The target is YedW, a putative transcriptional regulatory protein from Legionella.

Target sequence: MNKKYILLIEDNESIRKSLVWALEEESYPIITASNGKLALNLLEKEPLPSLIILDLMMPEMDGWTFRDQQKRNARTREIPTIITSARNRLDEILHHFPNELLLPKPFDMNHLLAIIEQKISFN

The starting design is an 82-residue minibinder: SLLADIERALESMAPSSLRDEALSEVRRARRRRGGSSDRDGKRVLVNILLYADQIRAESDDDDDDDEAVREIIRALEAILER

Modelled complex:
């Protein structure tokens, strides 16, 4: 697929479905992965996403491992990435990833949409 | 009436910052006039789901408030399945 899209990486089915529901209403093409391993497999293929939304609270291949692997790969390290996590883990995240774009849960959909518009242009 | 049901469930719970924030969101949405887009309504429901899921994650499983928040999540999930 040569179309621009958002990759959403989120293991919570209700949250994943709700975000897809709201993002597609705004006409953002979106593909999902329920864990970090599936997300890395998607990143092996073209086209790459224009933006990644990453939940760091995933249990199998947690978002930390995904983000480390993403940053080690020249093809993927520059993809704008919004990191979501619980409010009480922000200090831990900034210690490990000091320059990240963080959106703590629970967040306002209007805020998420504003960040997406700022970070990507679908022309 | 979905928002009214959610408001009552939240009001039945012990006060907390997350519950108060969620309740504020619901009450603001109920004051919204009929000129609002369907997109605005969807965003509010997603915001409420995010609050409810976090409340559930931070509550004790055998608390009466846990049942109230699970009912909210179930109602919102039913809307999302359509």
């Amino acid at each position: 697929m040569n179309k621009k899209y958002i990759l959403l990486i989120e293991d919570n089915e209700s949250i994943r479905k709700s975000l897809v529901w709201a993002l597609e209403e705004e006409s953002y093409p979106i593909i999902t992965a329920s864990n970090g391993k599936l997300a890395l497999n998607l990143l092996e293929k073209e086209p790459l996403p224009s933006l990644i939304i990453l939940d760091l609270m995933m249990p199998e291949m947690d978002g930390w491992t995904f983000r480390d692997q993403q940053k080690r790969n020249a093809r993927t390290r520059e993809i704008p990435t919004i990191i979501t996590s619980a409010r009480n883990r922000l200090d831990e995240i900034l210690h490990h990833f000091p320059n990240e774009l963080l959106l703590p849960k629970p967040f306002d959909m209007n805020h998420l949409l504003a960040i997406i518009e700022q970070k990507i242009s679908f022309n | 009436s979905l928002l009214a049901d959610i408001e009552r469930a939240l009001e039945s719970m012990a006060p907390s910052s997350l519950r108060d924030e969620a309740l504020s969101e619901v009450r603001r949405a109920r004051r919204r006039r009929g000129g609002s887009s369907d997109r605005d309504g969807k965003r509010v429901l997603v915001n409420i789901l995010l609050y409810a899921d976090q409340i559930r994650a931070e509550s004790d499983d055998d608390d009466d408030d846990d049942e109230a928040v699970r009912e909210i999540i179930r109602a919102l999930e039913a809307i999302l399945e359509r």

The site on the target combines a helix, running from S14 past W21 to E25 and E26, with a neighboring stretch from K105 to L113. All structures and effects described here are model predictions, untested by experiment. Each mutant changes the binder and is compared with the baseline, the best design so far.

## Mutant 1

Binder N47 hydrogen-bonds to target D108 and the M109 backbone, while binder R56 grazes target N12. Do N47S and R56N reduce predicted affinity?

Result: Yes, sharply. S47 hardly reaches the target, so serine is probably too short to keep those bonds.

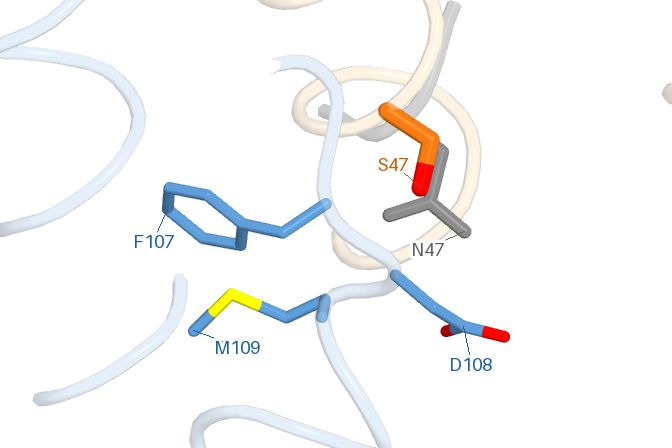
N47S beside target F107, D108 and M109, with the old side chain gray, the new one orange and the target's residues blue. The close-ups each come from a single predicted structure, whose polar contacts are dashed; some don't hold up in repeat predictions, and the text doesn't count them.

## Mutant 2

N47L and R56F revisit those positions, and Q54M replaces a glutamine resting on target P106. Is predicted binding stronger or weaker?

Result: Neither; about equal. L47 loses the hydrogen bonds, but M54 settles against target M57, A86 and K105, which may compensate.

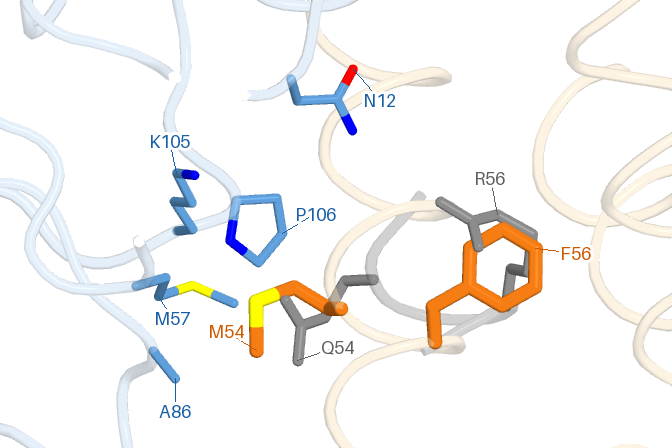
Q54M and R56F with target N12, M57, A86, K105 and P106.

## Mutant 3

Binder R39 lies against target E25, and binder L50 against target I15, P106 and F107. Are R39L and L50Y harmful or helpful to the modelled complex?

Result: Very harmful. Y50 adds target L19 and K105, yet the salt bridge from binder E21 to target R87 disappears. The bulky ring may disturb how the binder sits.

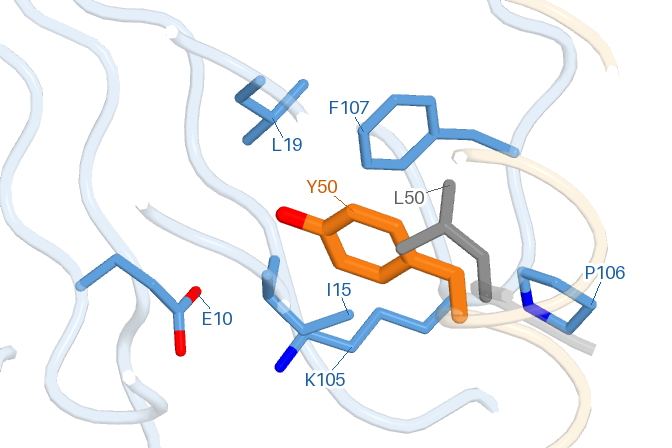
L50Y among target I15, L19, K105, P106 and F107.

## Mutant 4

R39N alters the contact with target E25, and E81R replaces a glutamate paired with target K17. Does predicted affinity fall?

Result: Yes. Neither new side chain keeps a steady contact, and the lost salt bridge plausibly contributes.

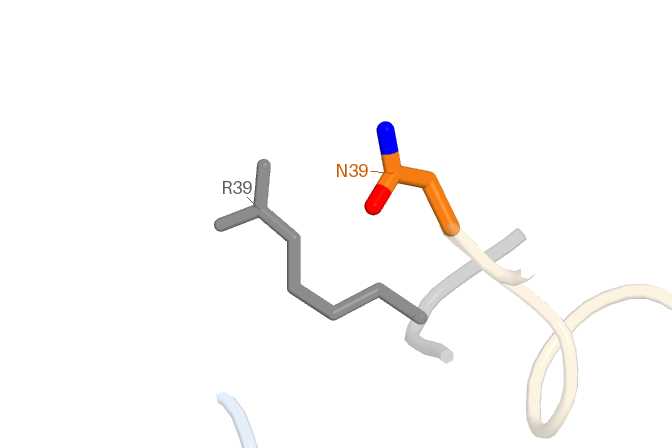
R39N, with the old binder laid onto the new pose.

## Mutant 5

Binder R43 forms a salt bridge with target E26, hydrogen-bonds to N110 and leans on M109 and L113. Binder Q54 touches target P106. With R43H and Q54G, is predicted binding stronger or weaker?

Result: Much weaker. H43 keeps only target E26 and M109, and G54 loses contact. Histidine probably lacks the reach, and glycine may loosen the helix.

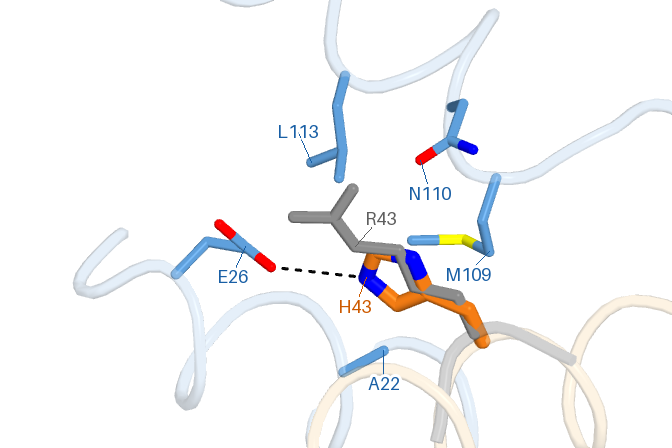
R43H near target E26, M109, N110 and L113.

## Mutant 6

Binder I79 and L80 both touch target W21, the latter also S18, while binder R70 has no steady partner. Are R70A, I79V and L80R harmful or helpful to the modelled complex?

Result: Helpful, and all three enter the baseline. V79 retains target W21. R80 lies along target K17, S18 and W21 and hydrogen-bonds to S18 and the S14 backbone. Adding polar bonds without giving up packing may explain the gain.

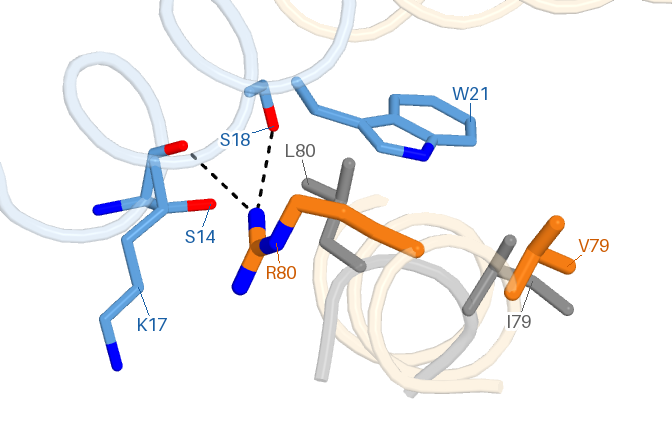
L80R and I79V with target S14, K17, S18 and W21.

## Mutant 7

Binder K42 rests on target W21 and pairs with E25, which binder R39 also touches. Binder E81 now only brushes target K17. Do R39L, K42N and E81L reduce predicted affinity?

Result: Yes, greatly. L39 still meets target E25, but N42 keeps only target W21, and L81 has no steady contact. Losing both the salt bridge and some packing at position 42 is a likely cost.

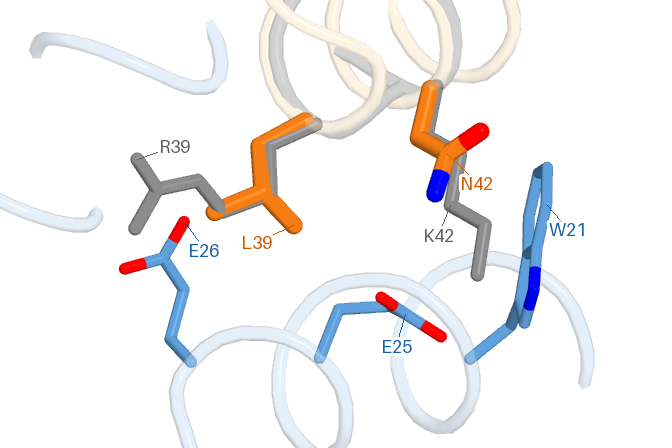
K42N and R39L beside target W21, E25 and E26.

## Mutant 8

Binder D38 sits near the similarly charged target E25, and binder L76 makes no lasting contact. With D38S and L76I, is predicted binding stronger or weaker?

Result: Stronger, so both are carried forward. S38 only skims target E25, and I76 stays off the interface. Relief of charge repulsion is the likeliest reason.

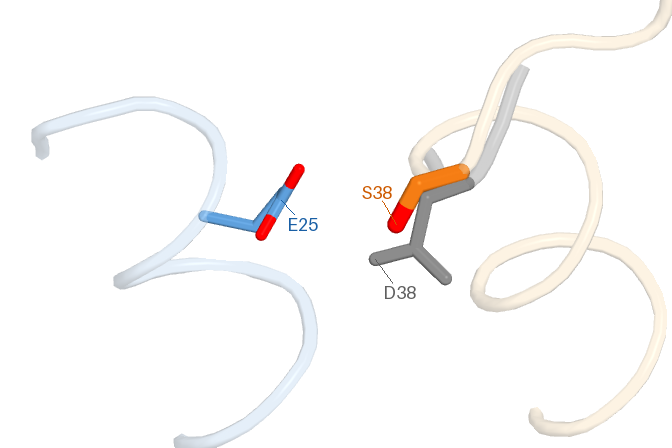
D38S beside target E25.

## Mutant 9

Binder N47 bonds to target D108 and M109, binder L49 covers target I15 and S18, and binder E58 grazes target N88. Are N47F, L49F and E58P harmful or helpful to the modelled complex?

Result: Very harmful. F49 adds target S14, but F47 trades its hydrogen bonds for contact with target P106. That trade may be costly, and proline may also distort the helix.

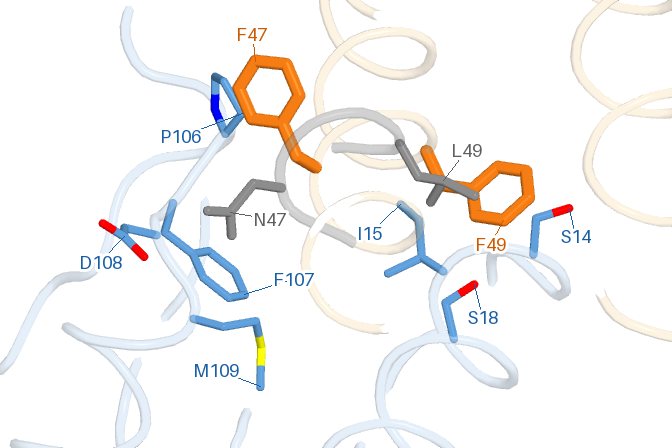
L49F and N47F with target S14, I15, S18, P106, D108 and M109.

## Mutant 10

V46N replaces a valine nestled against target S18, W21 and M109, while N47Y and E58S revisit two positions just described. Does predicted affinity drop?

Result: Yes, steeply. N46 bonds to the backbone of target S18, Y47 loses the asparagine's hydrogen bonds, and the binder shifts. A polar group in a greasy spot, next to a bulky ring, probably fits poorly.

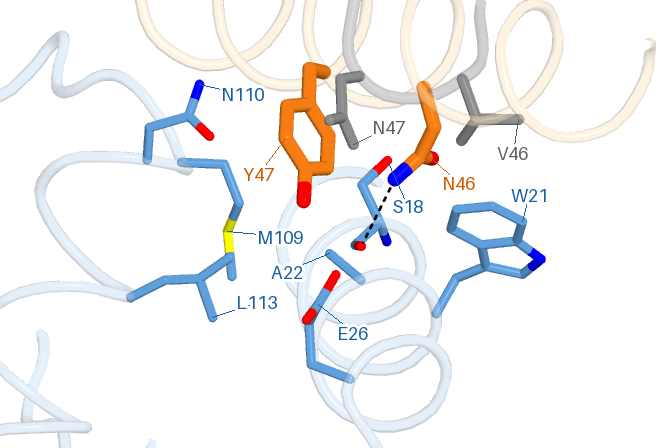
V46N and N47Y near target S18, W21, M109 and N110, with the old binder laid onto the new pose.

## Mutant 11

Binder R80 bonds to target S14 and S18, and binder E81 lightly touches target K17. With R80K and E81F, is predicted binding stronger or weaker?

Result: Weaker. F81 rests against target K17, but K80 loses the hydrogen bonds and scarcely reaches target W21. Positive charge alone seems insufficient here.

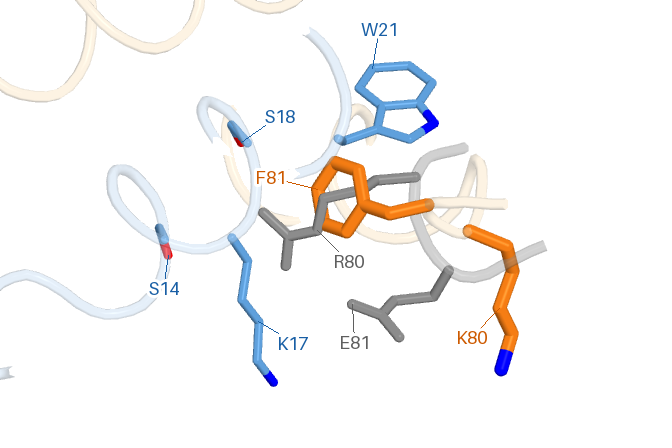
R80K and E81F with target S14, K17, S18 and W21.

## Mutant 12

Binder R39 and K42 now pair with target E26 and E25 respectively, and binder I73 brushes target S14. Are R39Q, K42E and I73H harmful or helpful to the modelled complex?

Result: Very harmful. Q39 hydrogen-bonds to target E26 and H73 meets target S14, but both salt bridges vanish. E42 faces target E25 and probably repels it.

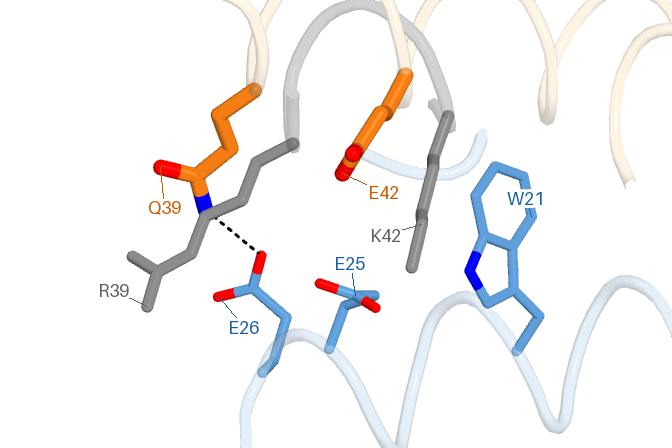
K42E and R39Q beside target W21, E25 and E26.

## Mutant 13

R39P and K42I replace those same partners of target E26 and E25. Do they reduce predicted affinity?

Result: No, it stays about level. P39 touches target E25, and I42 spreads over target W21, A22 and E25. Hydrophobic packing may make up for the missing salt bridges.

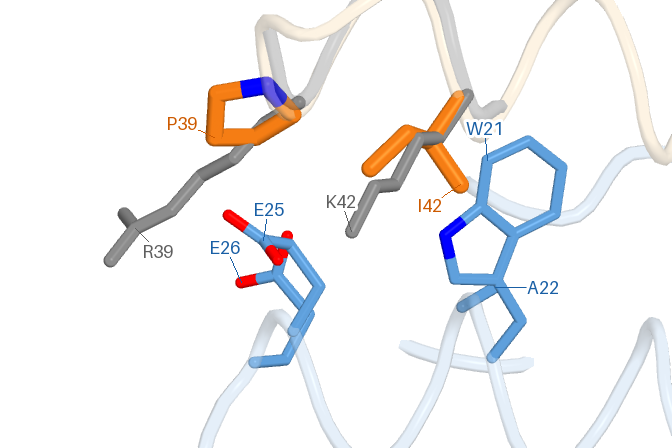
K42I and R39P with target W21, A22, E25 and E26.

## Mutant 14

Binder L45 touches target W21, binder E58 skims target N88, and binder V26 has no steady contact. With V26A, L45A and E58D, is predicted binding stronger or weaker?

Result: Neither; about equal. A45 still reaches target W21, suggesting that a large side chain is optional there. Binder A26 and D58 lie off the interface.

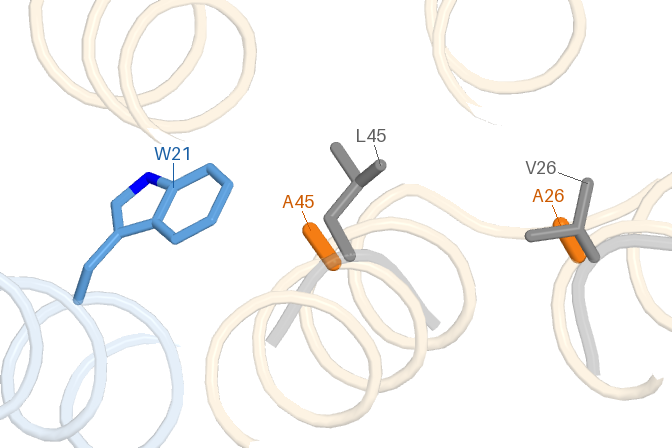
L45A and V26A with target W21.

## Mutant 15

Binder K42 pairs with target E25, and binder R80 bonds to target S14 and S18. Are K42I and R80Y harmful or helpful to the modelled complex?

Result: Roughly neutral. I42 again adds target A22, while Y80 covers target K17, S18 and W21. Packing apparently offsets the lost polar bonds.

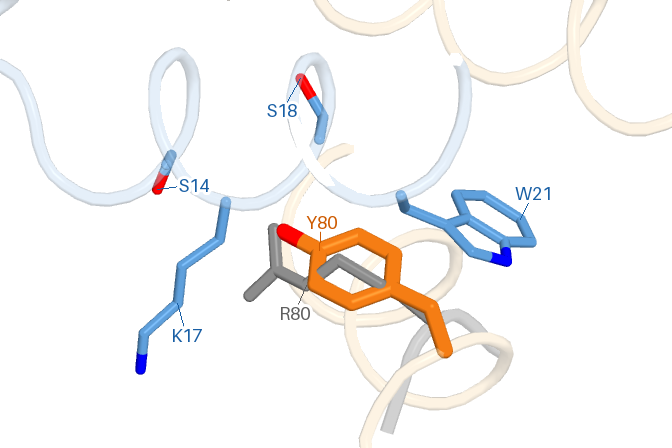
R80Y beside target S14, K17, S18 and W21.

## Mutant 16

K42I again replaces the lysine paired with target E25. D53Q replaces an aspartate that bonds to target N12 and touches I15. Does predicted affinity fall?

Result: No, it rises, and both changes are kept. I42 covers target W21, A22 and E25, and Q53 moves its hydrogen bond to target S14. The earlier K42I mutants come out level, which points toward Q53, though neither change is tested alone.

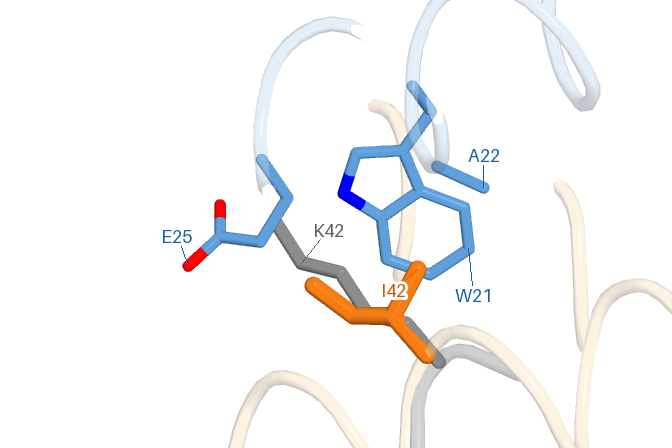
K42I against target W21, A22 and E25.

## Mutant 17

Binder R43 bonds to target E26 and N110, and binder R80 to target S14 and S18. With R43Y and R80E, is predicted binding stronger or weaker?

Result: Weaker. Y43 packs broadly and hydrogen-bonds to target E26, and E80 still bonds to target S18. The loss probably reflects the missing salt bridge and the missing bonds to target N110 and S14.

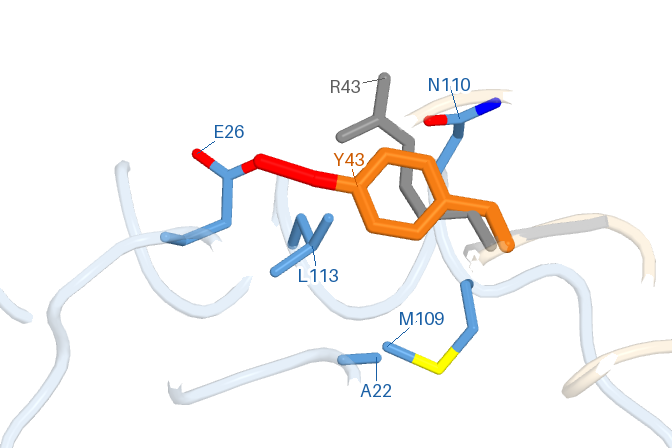
R43Y among target A22, E26, M109, N110 and L113.

## What the target wants

The best design is mutant 16, predicted to bind far better than the start. It carries D38S, K42I, D53Q, R70A, L76I, I79V and L80R.

Final sequence: SLLADIERALESMAPSSLRDEALSEVRRARRRRGGSSSRDGIRVLVNILLYAQQIRAESDDDDDDDEAVAEIIRAIEAVRER

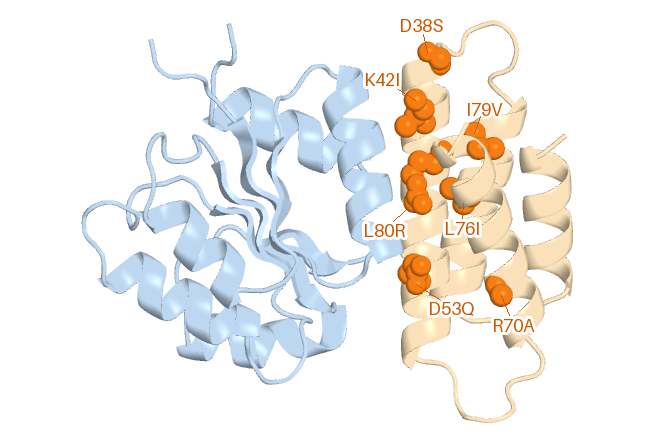
The final complex, with the target pale blue, the binder pale orange and the side chains that differ from the start as orange spheres.

The binder's third helix carries most of the interface, supported by the fourth. Because the changes come in groups, preferences at single positions are inferences. The predictions favor compact hydrophobic side chains at binder positions 42, 46 and 50, covering target W21, M109, I15 and P106. Around them, they favor polar side chains with the right reach: binder R43 to target E26 and N110, binder N47 to target D108 and M109, and binder Q53 and R80 to target S14. Tyrosine also appears tolerable at position 80.

The predictions disfavor acidic residues at binder positions 38 and 42, near target E25. They also weigh against asparagine at 42 or 46, rings at 43, 47 or 50, lysine or glutamate at 80, and giving up a polar bond without gaining packing in return.